# Nanobody mutations against a bacterial UPF0033 domain-containing protein

Target sequence: MTTEVKIDKVLDVKGLVCPRPMVMTMNTLKTMEKGQVLHIMANDSSTKHSIPALCERSGYKLVEMKDESGSISFVIQK

Starting nanobody (numbered sequentially, as is the target): QVQLVESGGGSVQAGGSLRLSCAASGTTDILFFFGWFRQAPGKEREGVAALATRSGTTYYADSVKGRFTVSLDNAKNTVYLQMNSLKPEDTALYYCAANAALVANPGDERSWDYWGQGTQVTVSA

The two are predicted to dock like this:
Amino acid sequence: MTTEVKIDKVLDVKGLVCPRPMVMTMNTLKTMEKGQVLHIMANDSSTKHSIPALCERSGYKLVEMKDESGSISFVIQK
Amino acid sequence: QVQLVESGGGSVQAGGSLRLSCAASGTTDILFFFGWFRQAPGKEREGVAALATRSGTTYYADSVKGRFTVSLDNAKNTVYLQMNSLKPEDTALYYCAANAALVANPGDERSWDYWGQGTQVTVSA
């Protein structure tokens, strides 16, 4: 799979379960500058709730969320 | 300790193709990302392509998009860079990189753990 959006950081949290994918996403975003884009690869189903919720409460833009047979990806702009 | 060995470099005329290989060995760590960087004479090293090993997701610099393809052979622990429609500006020393961390920055050489020695690609007009 290729992405059309310029990606500044990538994070692979496949195989990790709640709360680690959300915590690692939050910590990674803290290291990034405003406007930078993070691509996240996960497979824990709780991320479909927790990562959008993180974006909403922190003011990050959730550009994309896809679930392809349990392979869940997110694109977030800080 | 991880060793990365590049091969497949050489000289080709503009419009031609080359396929670079990077074999990884000596690791007890999972390599979560592979990347290709290049450095042309007088320029800074730049990210060309990257691959997330567990998802198969690929990332490309705008200057090579549509012309270069990165792929992985898990059985051989080898990453490839297929370079098509080569241009003189693609002339550079190409480096393979790998990362055992769950986070990578495809464009920042400082975020990569392991590096190869480089293989020269020369594209003549």

All structures and effects here are predicted, and none has been measured.

## F32P and A104I

Bearing F32P and A104I, the binder is predicted to bind far more strongly, and this variant becomes the template. In CDR1, Phe32 only grazes target Asp12, and proline makes no lasting contact. In CDR3, Ile104 keeps alanine's backbone hydrogen bond to target Val10. Meanwhile, binder Arg54 trades its salt bridge with target Asp12 for a backbone hydrogen bond. Proline may stiffen its loop and isoleucine may suit strand pairing, but their contributions cannot be separated.

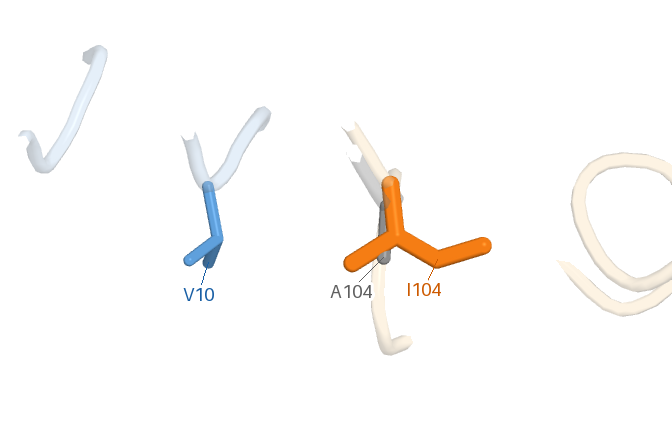
A104I beside target Val10, with the old side chain gray, the new one orange and target residues blue. Here and below, any dashes link polar atoms that lie close in one sampled model; the text counts only contacts that most of the models share.

## F33L and R54L

With F33L and R54L introduced, predicted affinity falls sharply. In the template, Phe33 (CDR1) rests against target Val10 and Asp12, while Arg54 (CDR2) hydrogen-bonds to target Asp12 and the Lys14 backbone. The variant cannot be placed reliably, perhaps because the leucines supply neither a broad ring nor a polar tip.

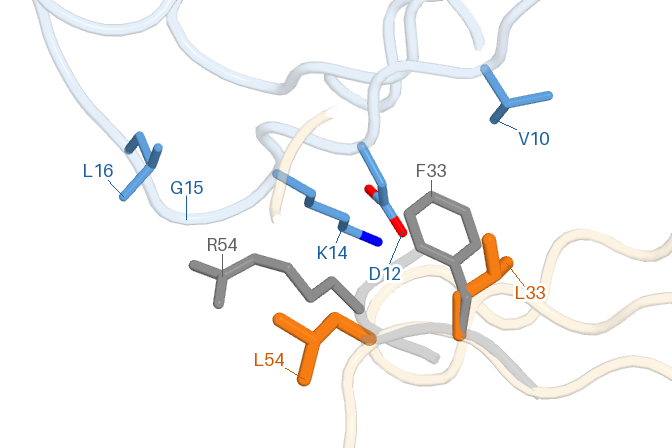
F33L and R54L laid onto the template's pose, near target Val10, Asp12 and Lys14.

## L102K

Were the binder to take on L102K, the expected result would be a large loss of binding. Lysine keeps this CDR3 position's backbone bond to target Asp12 and its contact with helical Met24, and also reaches target Leu16. It forms no salt bridge, so its charge may sit uncompensated among greasy side chains.

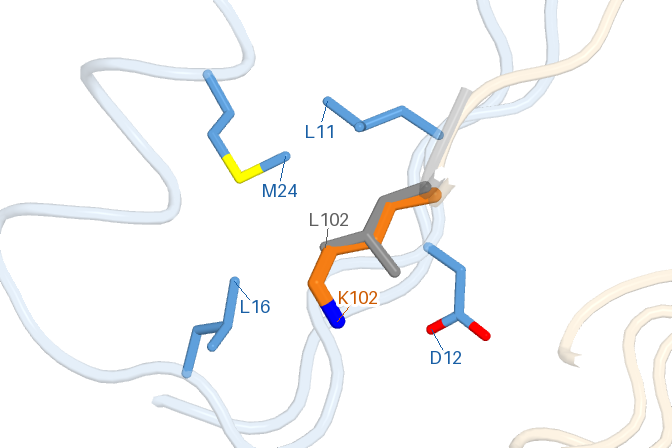
L102K with target Asp12, Leu16 and Met24.

## L102I

L102I may render the binder far less potent than the template in predicted binding. Isoleucine retains leucine's links to target Asp12 and Met24 and adds target Leu11. These contacts do not explain the drop, though branching near the backbone could fit poorly here.

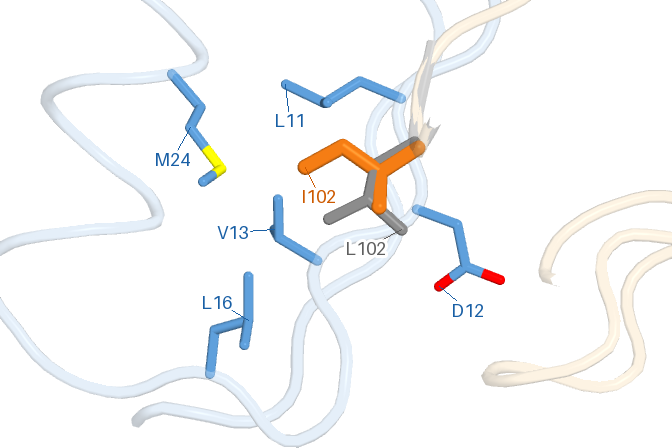
L102I with target Leu11, Asp12 and Met24.

## I104F

Adding I104F should make binding much weaker, according to the model. Ile104 pairs its backbone with target Val10, whereas the phenylalanine variant has no dependable pose. The ring may be too bulky beside this strand.

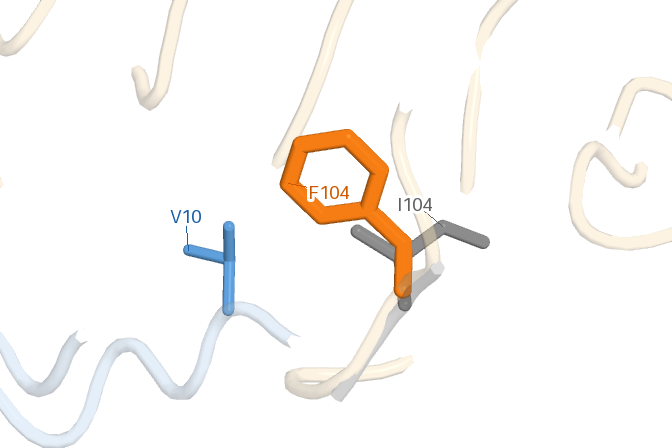
I104F beside target Val10.

## Y59V

The Y59V variant's predicted engagement with the target fades sharply. Tyr59, in CDR2, lies against target Val10 and His39 and hydrogen-bonds to the histidine. Valine has neither the reach nor the hydroxyl, which may be why no convincing complex emerges.

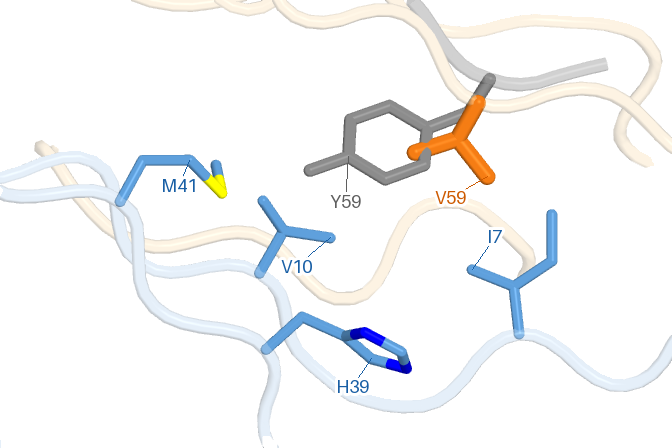
Y59V near target Val10 and His39.

## V103Y and N105H

Bearing V103Y and N105H, the binder is expected to bind far less strongly. In the template's CDR3, Val103 touches target Lys9 and Asn105 hydrogen-bonds to the target Asp8 backbone. The variant's placement is uncertain; either new ring might crowd the strand pairing.

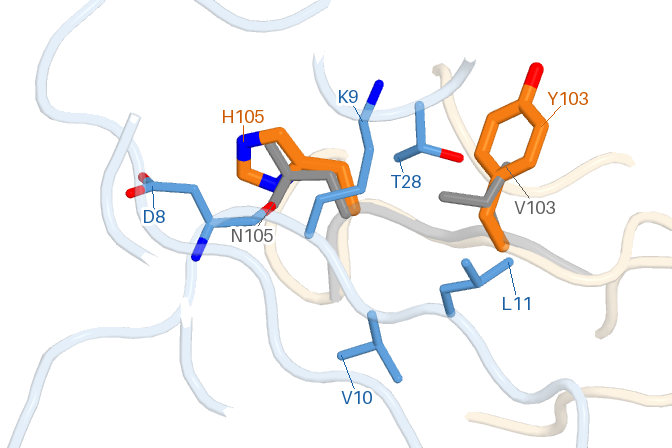
V103Y and N105H near target Asp8, Lys9 and Val10.

## I104Y

With I104Y introduced, computed affinity drops steeply. As with phenylalanine, no trustworthy pose remains to show the backbone bond to target Val10. A hydroxyl brings no rescue, suggesting that ring bulk is the shared problem.

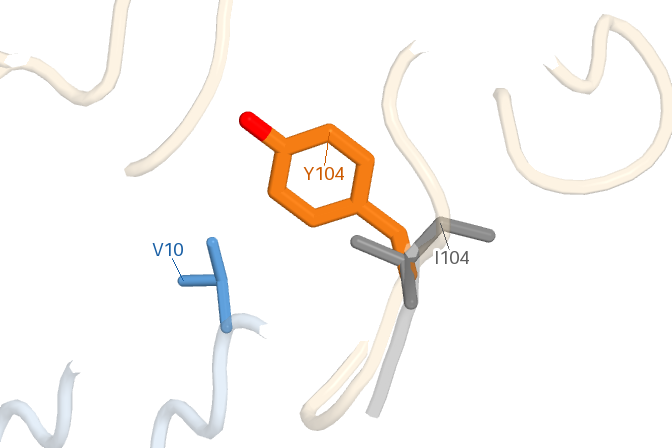
I104Y beside target Val10.

## L102R

Were the binder to take on L102R, predicted binding would improve, and this variant becomes the template. Arginine preserves leucine's backbone bond to target Asp12 and its Met24 contact. It adds a salt bridge to Asp12, hydrogen bonds to the target backbone at Asp12 and Lys14, and contact with Leu16. Binder Arg54 also regains its salt bridge to Asp12.

Given the lysine result, charge alone seems insufficient. Arginine's flat guanidinium group can donate hydrogen bonds in several directions, which probably satisfies the charge while its stem lies along the hydrophobic residues.

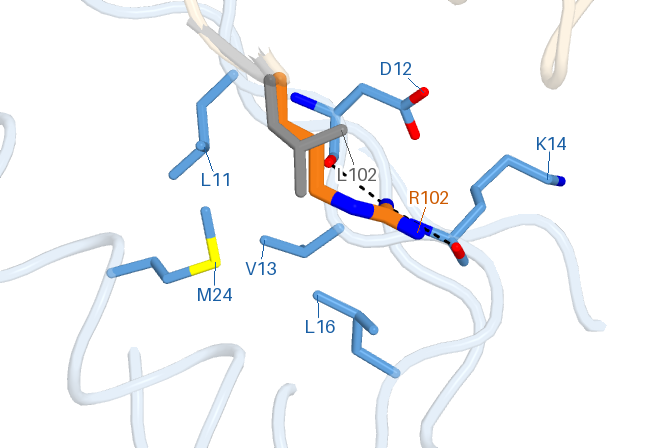
L102R with target Asp12, Lys14, Leu16 and Met24.

## A52K and Y59H

A52K with Y59H may leave the binder far less potent than the template in predicted binding, with no reliable pose. Ala52, in CDR2, normally meets target Met41, where a long, charged lysine could be hard to house. Histidine also shortens the ring facing target Val10 and His39, so the cause is ambiguous.

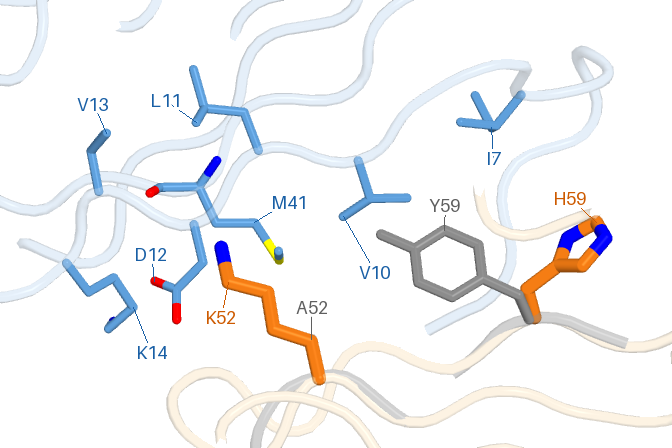
A52K and Y59H laid onto the template's pose, near target Val10, Asp12 and Met41.

## F33Y and R54G

Adding F33Y and R54G should make modelled binding much weaker. Tyr33 stays against target Val10 and hydrogen-bonds to the Asp12 backbone, but Gly54 only brushes target Asp12 and Lys14. Both binder salt bridges to Asp12, from positions 54 and 102, disappear. That plausibly outweighs the new bond, although neither mutation is tested alone.

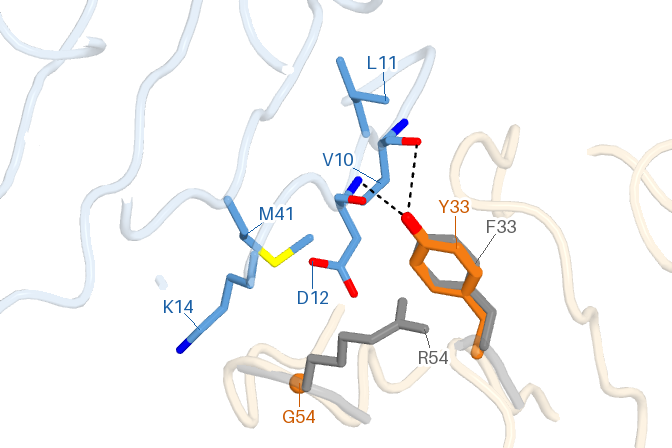
F33Y and R54G with target Val10, Asp12 and Lys14.

## F33L and R102G

The F33L/R102G variant's engagement with the target is predicted to fade greatly, leaving its position unresolved. Glycine removes the side chain spanning target Asp12, Lys14, Leu16 and Met24, while leucine replaces the ring over target Val10. Either loss could be responsible.

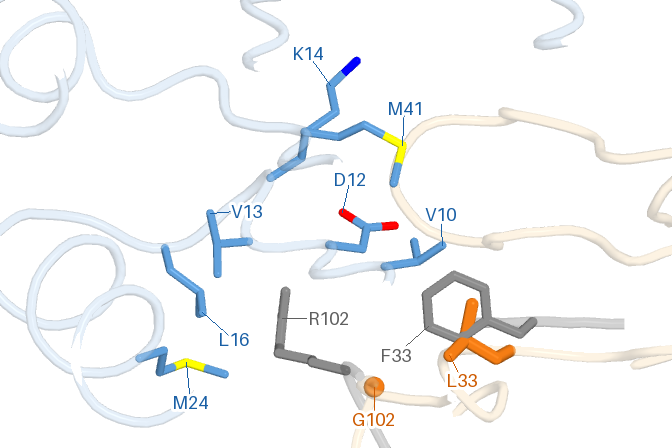
F33L and R102G near target Val10, Asp12, Leu16 and Met24.

## P106R

Bearing P106R, the binder is predicted to bind with about the same strength, so the template keeps proline. Arginine maintains this CDR3 position's contact with target Val10 and adds hydrogen bonds to the target backbone at Ile7 and Asp8. Binder Asn105, however, loses its own bond to Asp8, so the changes may cancel.

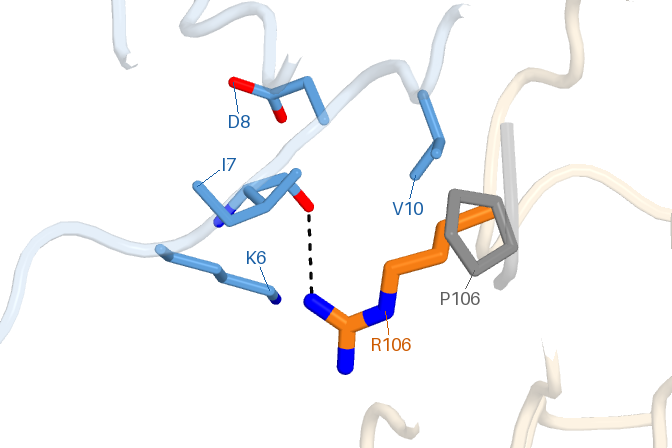
P106R with target Ile7, Asp8 and Val10.

## R54K and Y59H

With R54K and Y59H introduced, predicted affinity falls. His59 preserves tyrosine's Val10 contact and His39 hydrogen bond on the target. Lys54 makes a backbone hydrogen bond with target Asp12 but no salt bridge, and binder Arg102 loses its bridge too. The weakened charge pairing is a plausible cause, though the smaller ring may contribute.

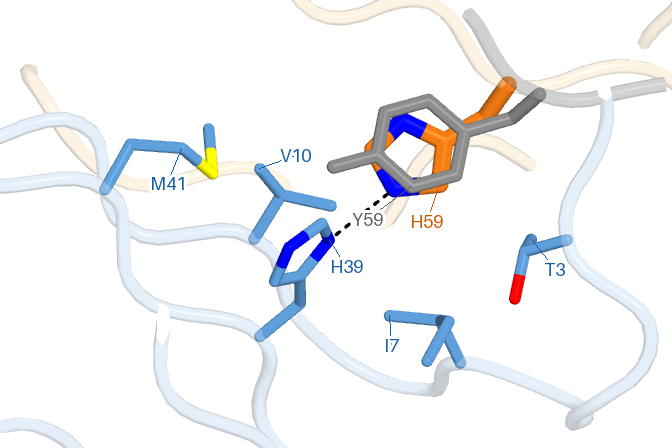
Y59H with target Ile7, Val10 and His39.

## T57R and N105Y

Were the binder to take on T57R and N105Y, a large loss of binding would be expected. In CDR2, Arg57 keeps threonine's contact with target Met41 and gains a hydrogen bond to target His39. Tyr105 leans on target Lys9 but gives up asparagine's bond to the Asp8 backbone. The P106R variant loses that bond harmlessly while forming others nearby, so added bulk or lack of compensation may matter here.

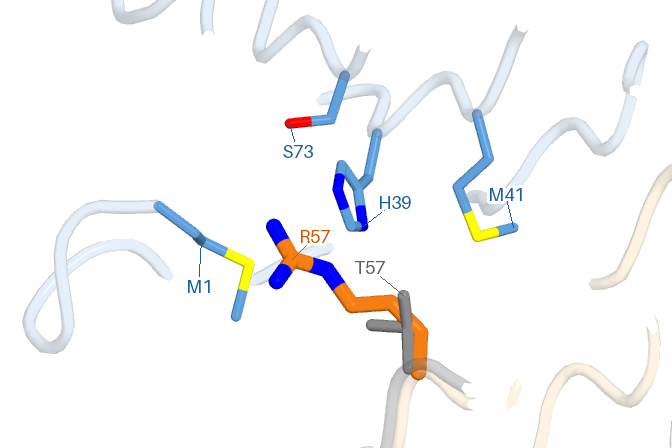
T57R with target His39 and Met41.

## A52L

A52L may render the binder less potent than the template in computed binding. Leucine touches target Val10 as well as Met41, but binder Phe33, Thr57 and Ile104 lose contacts with target Asp12, Met41 and Val10, respectively. The larger side chain seems to wedge its neighbors away.

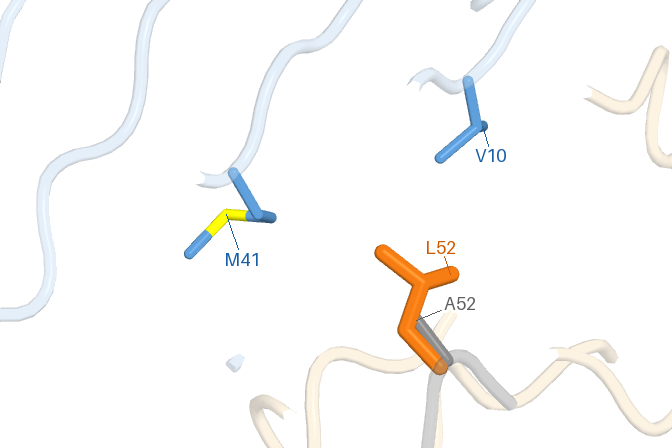
A52L with target Val10 and Met41.

## R54S and R102P

Adding R54S and R102P should make predicted binding far weaker. Ser54 hydrogen-bonds to target Asp12, and Pro102 retains the backbone link to it and the contact with target Met24. Both salt bridges vanish, however, along with Arg102's reach to target Lys14 and Leu16. Short, neutral residues appear to be poor substitutes around this aspartate.

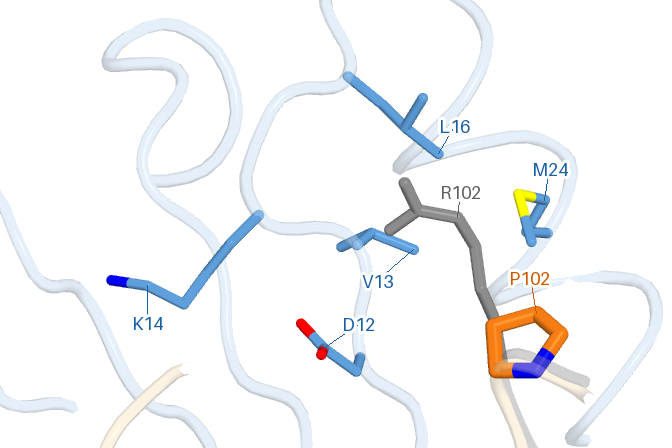
R102P with target Asp12, Lys14, Leu16 and Met24.

## T57P

The T57P variant's engagement with the target is predicted to weaken. Proline keeps threonine's contact with target Met41 and adds His39, so contacts do not account for the decline. Its ring may strain the CDR2 backbone.

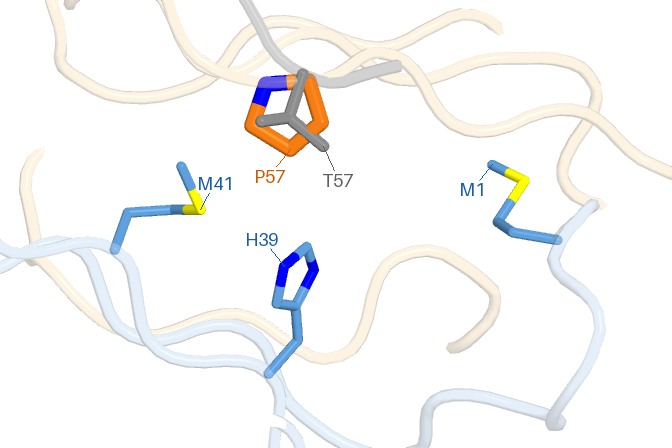
T57P with target His39 and Met41.

## Y59V on the Arg102 template

Bearing Y59V, this template is also predicted to bind far less strongly. A pose is available this time: valine scarcely reaches target Val10 and loses target His39 altogether. This supports the inference that the position needs length and a polar group.

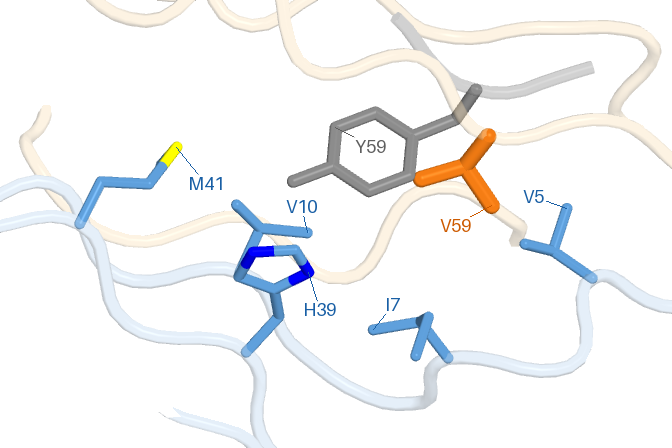
Y59V near target Val10 and His39.

## What the target wants from a binder

The best design carries F32P, A104I and L102R. It has a confidently modelled interface and is predicted to bind far better than the starting nanobody.

Final sequence: QVQLVESGGGSVQAGGSLRLSCAASGTTDILPFFGWFRQAPGKEREGVAALATRSGTTYYADSVKGRFTVSLDNAKNTVYLQMNSLKPEDTALYYCAANAARVINPGDERSWDYWGQGTQVTVSA

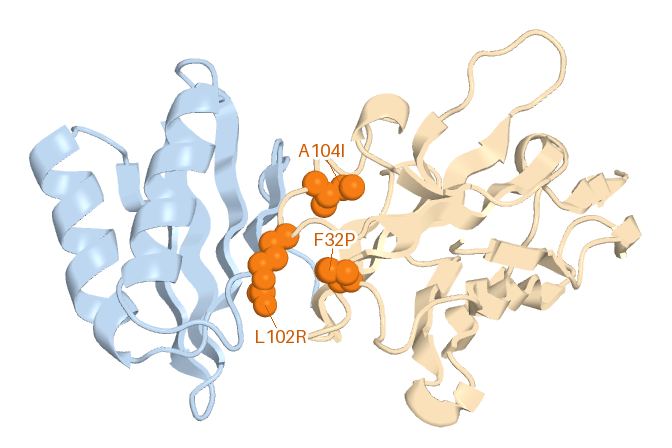
The final complex, with the target pale blue, the binder pale orange and side chains that differ from the start as orange spheres.

The predictions favor a CDR3 that pairs its backbone with the target strand, through binder position 102 at Asp12 and position 104 at Val10. Arginine is preferred at 102, where it also bonds to the target's Lys14 backbone and covers Leu16 and Met24; lysine and isoleucine fare much worse than leucine. Position 104 accommodates isoleucine but disfavors aromatic rings. Ile104 and Pro32 are best kept together, since their benefit is seen only jointly.

In CDR2, the predictions favor Tyr59 spanning target Val10 and His39, and a small Ala52 and a threonine at 57 against target Met41. Valine at 59, leucine at 52 and proline at 57 are each disfavored. Binder Arg54, Phe33 and Asn105, facing target Asp12, Val10 and Asp8 respectively, look worth keeping, although they are only ever changed in pairs with another mutation. Position 106 accepts proline or arginine.

Overall, the predictions favor close packing around target Val10 and Met41, with arginines paired to Asp12. Extra contacts alone are a poor guide, since several variants gain them and still lose predicted affinity.